Client: What surface of the target does this nanobody cover? The target is a tail assembly chaperone from Amycolatopsis.

Target sequence: MTNTYSLDSLKADLDKEFAPLKLEVAGEELVLRNLMRVGEKDREAVLGALKAVEALNIDEENTSPEDISVLARHIETILVIVTANGKGQKLADAVNGDVALSMRIVELWVEATQPGEAENSPA

Starting nanobody: EVQLVESGGGLVQPGGSLRLSCVGSGRLDSSYVLGWYRQAPGQEPEFLARISPFGSTKYADSVKGRFTISRDLAKSTVYLQMDYLKPEDTAVYYCNAWNVLTGESAWGQGTQVTVSS

Predicted starting complex, target first:
């Protein structure tokens, strides 16, 4: 028995370990990748958007309409970056600046891409 | 890897309030989903609350309206304000952080909350 692997089988294993969010948009399934399946350049861009969100200091009681608009743009940036196969603009067009929708999608993406239960359990 | 330390637990009467704090040894920046869980003796851990990198919160139905999660990223701290405490809230409370960029997660060692009837 050799220690030989196919690239496709390794990718399939990683898709199970680092699950994406799958979202149907206008009859097409879009794949919002786990950040562990995204290249270094794209991860850095997501980090930049997260830092910009942090700088807004958003909380439930003190959020201006201007801050909400900026938050939504950074969320859209993240969603575009993580969408596979160059389909990020299709997702952005479908969201069309709907802040509540973008927030819902990004929260589902966070939930779907979180680590497995063993890593997420108390000691 | 970040290490988490909870504090603020103790003995409180029913109807009372406590505020738990959880301090990260490294910087808890906006890359982290921050959360609170609890575990009573003989039971499975129960999710209570989380706050996402985007500032949105989620609560378990059992604590909605009574518990509030918040964070102060400058102090690398996440909080759980617990109001209208009931004997059923007696448990060890744990904070959790997981990094959305790396997938790394960490748990505190827990702080005991006892609500005496």
């Amino acid at each position: 028995m050799t220690n030989t692997y196919s690239l496709d089988s390794l990718k399939a294993d990683l898709d199970k370990e680092f699950a994406p969010l799958k979202l149907e948009v206008a009859g097409e399934e879009l794949v919002l990748r786990n950040l562990m399946r995204v290249g270094e350049k794209d991860r850095e861009a997501v980090l930049g958007a997260l830092k910009a969100v942090e700088a807004l200091n958003i909380d439930e009681e003190n959020t201006s309409p201007e801050d909400i608009s900026v938050l939504a743009r950074h969320i859209e940036t993240i969603l575009v970056i993580v969408t596979a196969n160059g389909k990020g603009q299709k997702l952005a067009d479908a969201v069309n600046g709907d802040v509540a929708l973008s927030m819902r999608i990004v929260e589902l993406w966070v939930e779907a891409t979180q680590p497995g239960e063993a890593e997420n359990s108390p000691a | 890897e970040v290490q988490l330390v909870e504090s603020g637990g103790g003995l409180v009467q029913p109807g009372g309030s406590l505020r738990l704090s959880c301090v990260g040894s490294g910087r808890l920046d906006s890359s982290y989903v921050l959360g609170w869980y609890r575990q009573a003796p003989g039971q499975e851990p129960e999710f209570l609350a989380r706050i996402s990198p985007f500032g949105s919160t989620k609560y378990a139905d059992s604590v909605k309206g009574r518990f509030t999660i918040s964070r102060d990223l400058a102090k690398s701290t996440v909080y759980l304000q617990m109001d209208y405490l009931k004997p059923e809230d007696t448990a060890v409370y744990y904070c959790n952080a997981w990094n959305v960029l790396t997938g790394e997660s960490a748990w505190g060692q827990g702080t005991q909350v006892t609500v005496s009837s």

Consultant: It covers a hydrophobic patch between helices, including the target's L50, V53, I75, I78 and V106, bordered by acidic E54, E107 and E111. It also reaches the target's tail, from Q114 to P122. Numbering runs sequentially along each chain, with no antibody scheme. All structures and binding changes here are computed, not measured.

Client: Each step edits the binder and is compared with the best design so far. What does T102I in CDR3 do?

Consultant: Predicted binding is essentially unchanged, so the starting design stays. Threonine and isoleucine both only graze the target's M36.

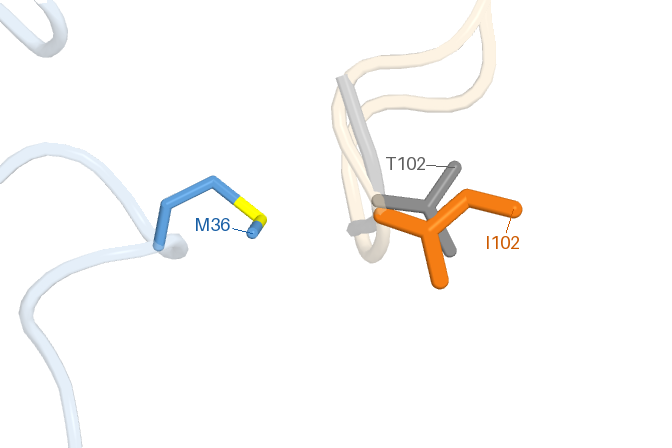
T102I beside target M36, with the old side chain gray, the new one orange and target residues blue. These views use one predicted model apiece and draw its polar contacts as dashes; the text goes by what most predictions agree on, which may be fewer bonds.

Client: And T57D in CDR2?

Consultant: It makes no appreciable difference to predicted binding and is dropped. Neither side chain keeps a steady contact with the target.

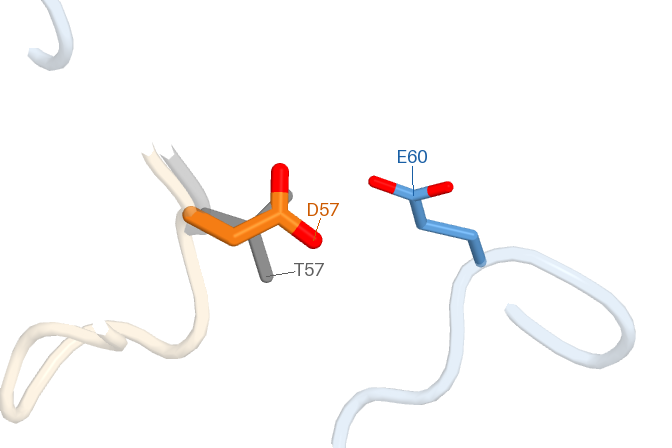
T57D with target E60.

Client: What about S31Y in CDR1 with G103H in CDR3?

Consultant: The pair is predicted to improve binding and becomes the best design so far. Tyrosine rests against the target's L47 and L50, which serine hardly reached. Histidine lies against target F18, M36 and P115, where glycine only brushed P115. Hydrogen bonds to target N120 also appear, while one to E107 goes. Extra buried surface probably helps, though neither edit can be credited alone.

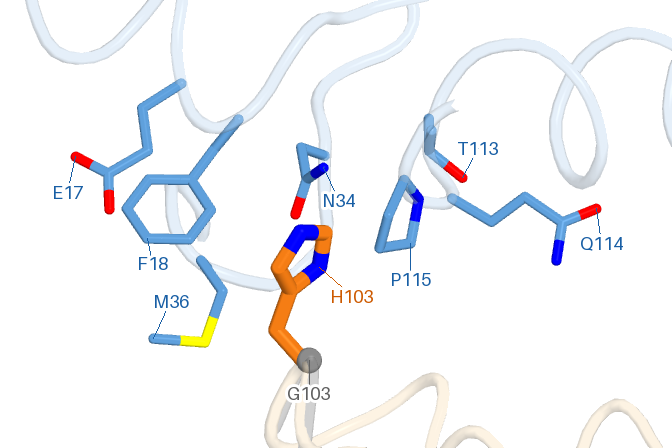
G103H with target F18, M36 and P115.

Client: How do R50P in CDR2 and N96M in CDR3 fare?

Consultant: They are predicted to impair binding sharply and are discarded. The binder's R50 loses a salt bridge to target E111 and a hydrogen bond to Q114, and N96 loses its hydrogen bond to target N120. Neither nonpolar replacement finds a steady partner, which likely explains the cost.

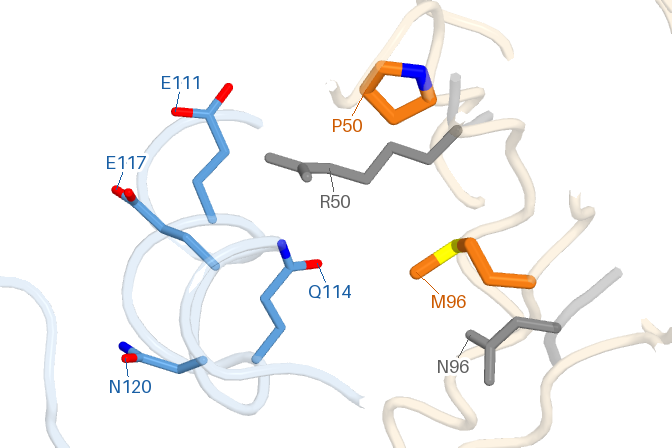
R50P and N96M with target E111, Q114 and N120.

Client: What happens with V33R in CDR1?

Consultant: This edit is predicted to impair binding severely, so valine stays. It only skimmed the target's V110 and Q114. Arginine hydrogen-bonds to the backbone of target P115, but the binder's K58 loses its salt bridge to E111, and W98 and V100 lose packing. The long side chain seems to unsettle the surrounding fit.

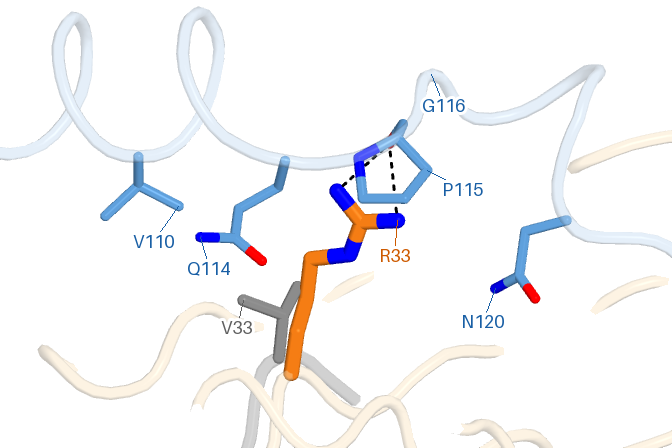
V33R with target V110, Q114 and P115.

Client: And W98F with H103R, both in CDR3?

Consultant: Together they are predicted to impair binding and are not kept. Phenylalanine preserves tryptophan's contacts with target T113, Q114 and P115. Arginine keeps target F18 but trades packing on M36 and P115 for hydrogen bonds to the backbone of E17 and T113. Either the smaller ring or that trade could be responsible.

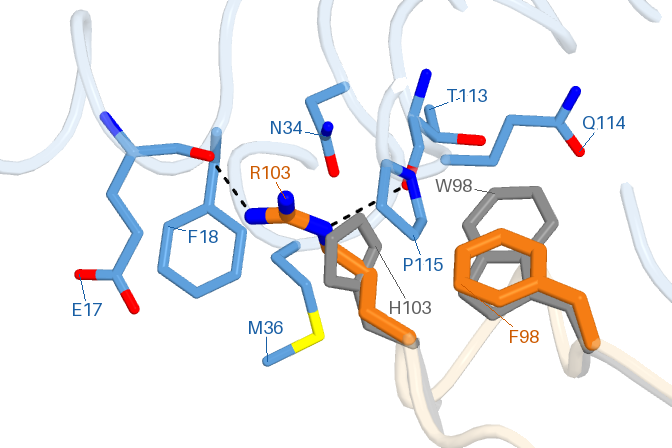
W98F and H103R with target E17, F18, M36 and T113 to P115.

Client: What comes of S30D in CDR1 with F54G in CDR2?

Consultant: The pair is predicted to impair binding greatly and is rejected. No reliable pose emerges, so new contacts cannot be read. The binder's F54 had filled the patch formed by target L50, V53, I75, I78, V106 and V110, which glycine cannot do. Aspartate also replaces a serine lying against the target's acidic E54, so both edits are suspects.

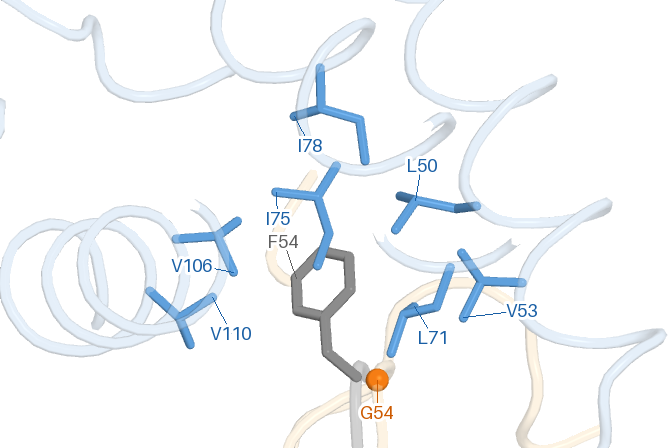
F54G laid onto the earlier pose, with target L50, V53, I75, I78 and V106.

Client: How about F54H with G55A in CDR2?

Consultant: These are predicted to impair binding heavily and are dropped, again leaving no trustworthy pose. Histidine is more polar than phenylalanine and probably suits the hydrophobic patch poorly. The binder's G55 had no steady target contact, but alanine might strain the loop.

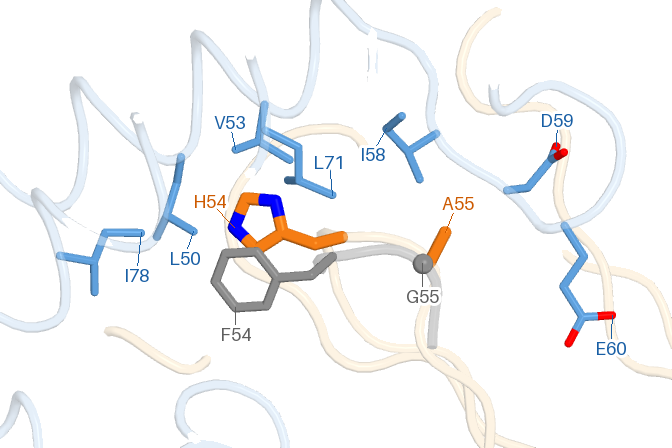
F54H and G55A laid onto the earlier pose, with target L50, V53, L71 and I78.

Client: What does H103F do alone?

Consultant: It is predicted to impair binding, so histidine remains. Phenylalanine keeps target M36 and gains L35, but leaves F18 and P115. The binder's V100 loses target L35, and its R27 loses a salt bridge to E54. The nonpolar ring may displace a neighbour instead of adding useful packing.

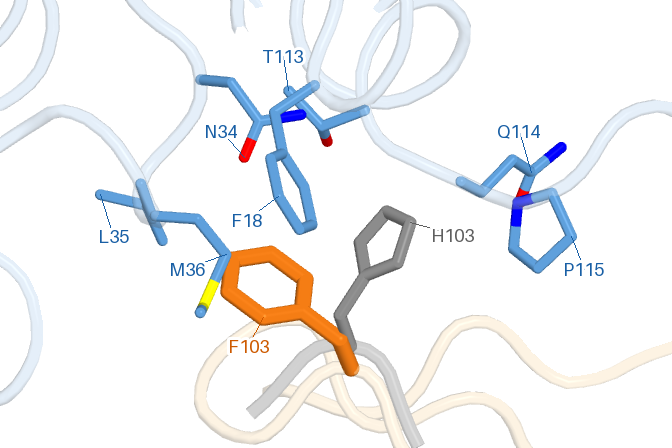
H103F with target F18, L35, M36 and P115.

Client: And H103F together with R27Y in CDR1?

Consultant: That combination is predicted to impair binding by a wide margin and is set aside. Phenylalanine now contacts target F18, N34, M36 and P115. Tyrosine packs against and hydrogen-bonds to target E54, replacing arginine's salt bridge. The steeper drop suggests a positive charge is useful there, although that bridge also vanished with H103F alone.

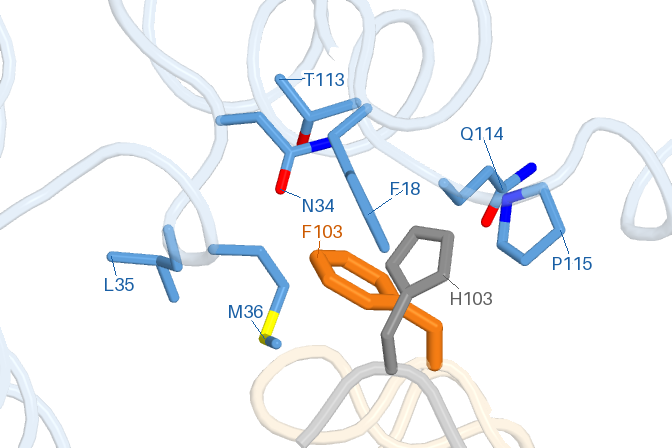
H103F with target F18, N34, M36 and P115.

Client: What about S30D with Y31L in CDR1?

Consultant: They are predicted to impair binding strongly and are not adopted. Leucine keeps tyrosine's contacts with target L47 and L50. Aspartate gives up serine's hydrogen bond to the L50 backbone and hardly meets target E54, while the binder's R27 loses its salt bridge. Repulsion between the acids is plausible, but leucine may share the blame.

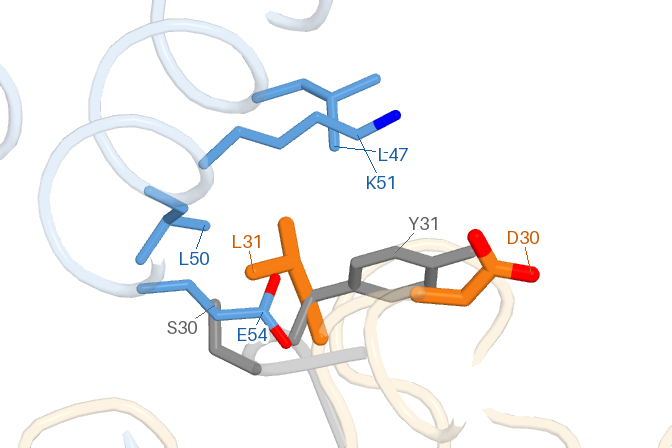
S30D and Y31L with target L47, L50 and E54, the old binder laid onto the new pose.

Client: What does S56G in CDR2 do?

Consultant: It is predicted to improve binding, giving a new best design so far. Serine merely rested against the target's E107, whereas glycine hydrogen-bonds to it through the backbone. The binder's R50 also gains a salt bridge to E107. The loop probably settles into a better arrangement around this acid.

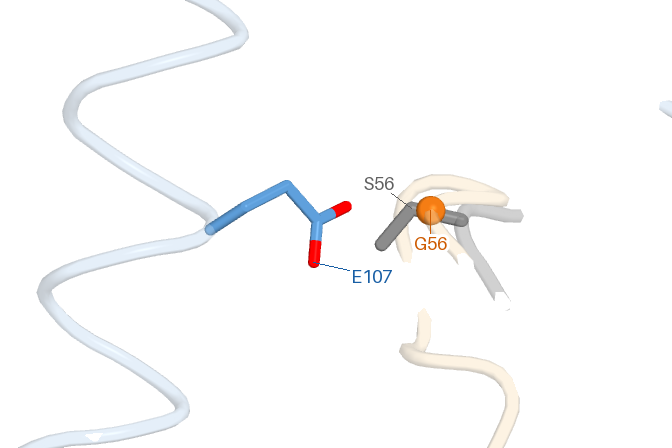
S56G with target E107.

Client: And H103S with E104R in CDR3?

Consultant: These are predicted to improve binding, and both are carried forward. Serine keeps target F18 but loses histidine's packing on M36 and its hydrogen bond to the T113 backbone. Binder position 104 has no steady contact before or after, so the contacts do not explain the gain. Swapping an acid for a base might suit this acidic target at longer range.

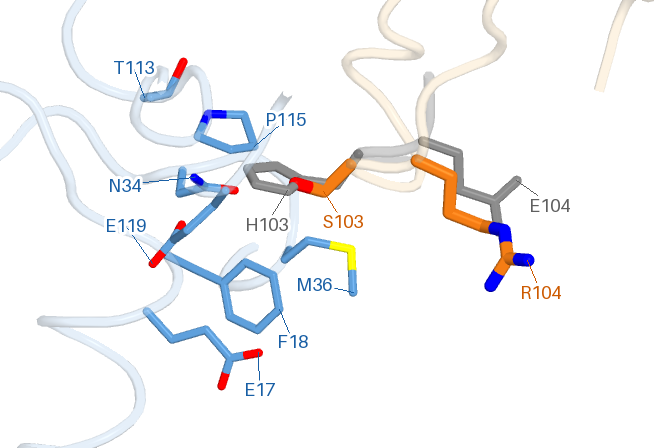
H103S and E104R with target F18, M36, T113 and E119.

Client: How do F54L and G56N in CDR2 fare?

Consultant: They are predicted to impair binding substantially and are discarded. Leucine stays in the hydrophobic patch but no longer reaches target I78 or V110. Asparagine loses glycine's hydrogen bond to E107 and only grazes the target's M103. Both losses could contribute.

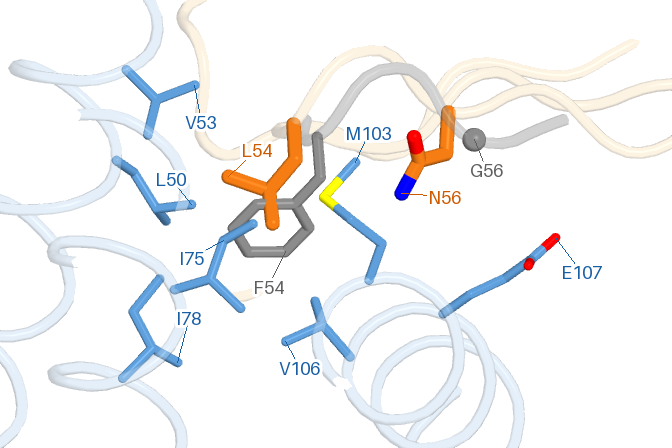
F54L and G56N with target I78, M103, V106 and E107.

Client: What about S103L?

Consultant: On its own it is predicted to impair binding sharply, so serine stays. Leucine retains target F18 and adds M36, but the binder's W98 loses contact with T113. As with phenylalanine here, a bulky nonpolar group appears to disturb neighbouring packing.

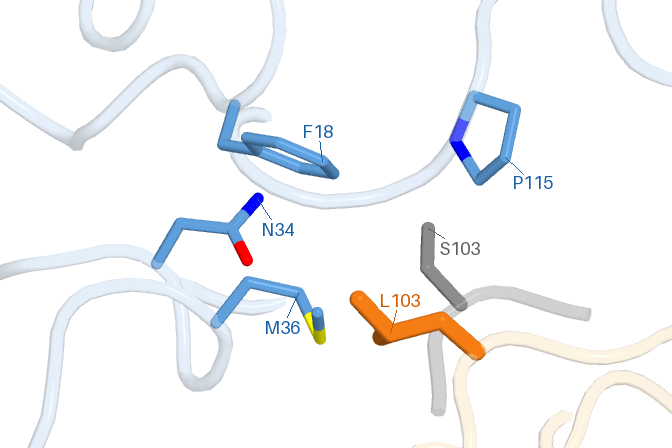
S103L with target F18 and M36.

Client: And F54L with V100I in CDR3?

Consultant: The pair is predicted to impair binding severely and is dropped. Isoleucine sits against target L35 just as valine did, while leucine loses target L50, I78 and V110. The binder's L101 also loses its backbone hydrogen bond to target R43, as in the other F54L variant. That points to leucine underfilling the patch, though it is never tried alone.

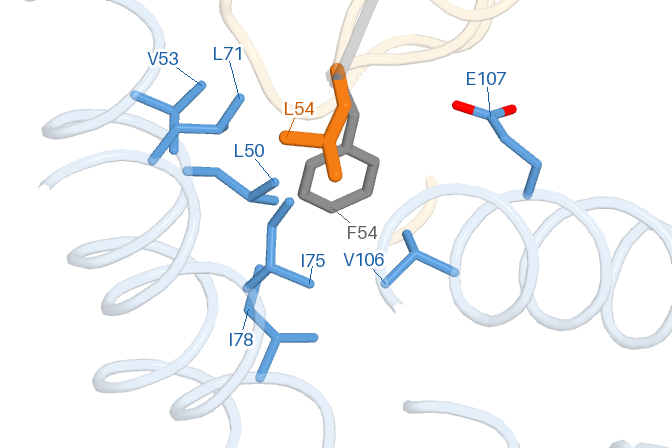
F54L with target L50, V53, I75, I78 and V106.

Client: What happens with G56Y and V100M?

Consultant: Predicted binding stays about level, so the best design so far stands. Tyrosine packs against target E107 in place of glycine's hydrogen bond, and methionine keeps target L35 while adding W109. Gains and losses may cancel, but binder position 56 can evidently accommodate a large side chain.

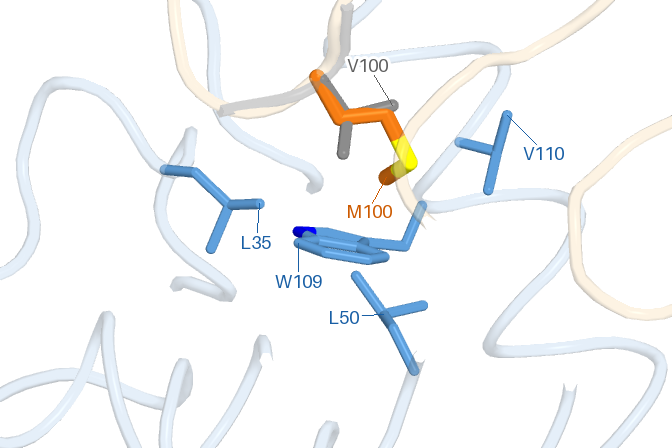
V100M with target L35 and W109.

Client: How about S52K with P53H in CDR2?

Consultant: These are predicted to impair binding greatly and are rejected. The binder adopts a different pose. Serine had hydrogen-bonded to target E107 and touched V110, with proline against L50. Now lysine bonds to the backbone of target L56, and histidine only skims target V53 and M103. The larger side chains probably cannot fit the original arrangement.

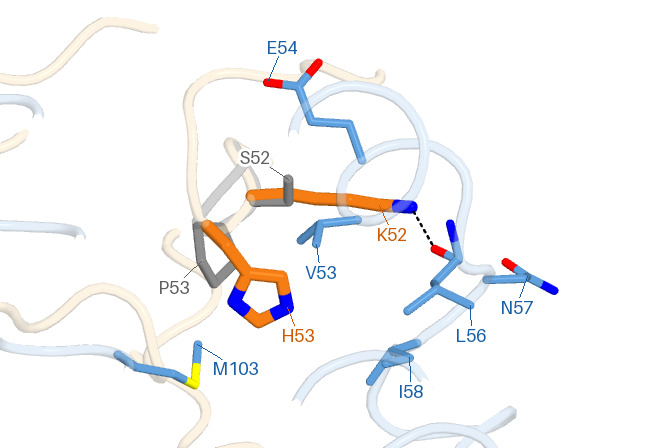
S52K and P53H with target V53, L56 and M103, the old binder laid onto the new pose.

Client: And P53K with V100R?

Consultant: They are predicted to impair binding heavily and are not kept. No dependable pose is found. Proline and valine had rested on the target's L50 and L35 respectively, and long charged side chains are likely poor partners for those leucines.

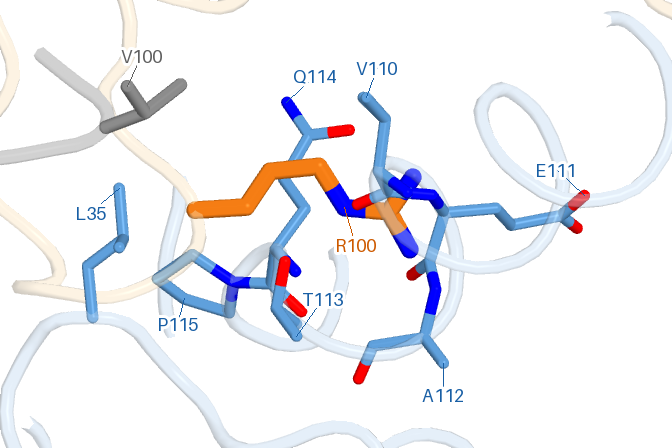
V100R laid onto the earlier pose, with target L35, V110 and T113.

Client: Which design is best overall?

Consultant: The one carrying S31Y, S56G, G103S (by way of histidine) and E104R. It is predicted to bind far better than the start, with a confidently modelled interface.

Final nanobody: EVQLVESGGGLVQPGGSLRLSCVGSGRLDSYYVLGWYRQAPGQEPEFLARISPFGGTKYADSVKGRFTISRDLAKSTVYLQMDYLKPEDTAVYYCNAWNVLTSRSAWGQGTQVTVSS

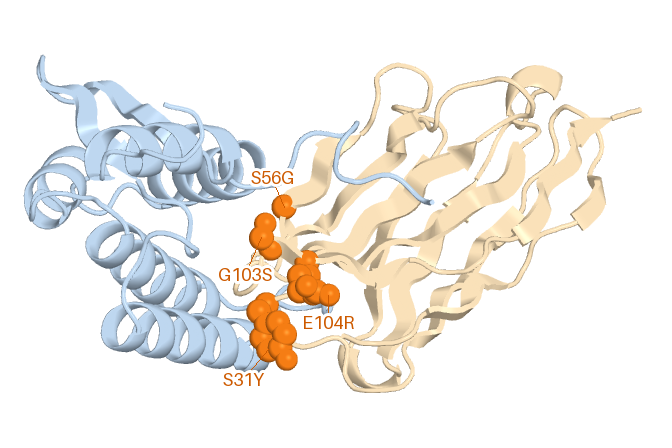
The final complex, target pale blue and binder pale orange, with side chains that differ from the start as orange spheres.

Client: So what does this target want from a binder?

Consultant: The predictions favor phenylalanine at binder position 54, filling the hydrophobic patch between the helices. Around it, the binder's P53, Y31, L101 and V100 cover target L50, L47 and L35, while W98 lies along T113 to P115.

At the acidic rim, they favor positive or hydrogen-bonding partners: the binder's R27 and S30 for target E54, S52 and the G56 backbone for E107, and K58 for E111, with R50 retained nearby. On the target's tail, the binder's Y37, N96 and S105 hydrogen-bond to N120, and framework P45, Y94 and W107 pack against P122. Binder position 103 does best with small, polar serine, tried alongside R104.

The clearest things to avoid are arginine at binder position 33 and leucine or phenylalanine at 103. On evidence from paired edits, the predictions also disfavor smaller or more polar residues at 54, an acid at 30, bulk at 52 and 53, charge at 100, and removing the polar side chains at 50 and 96.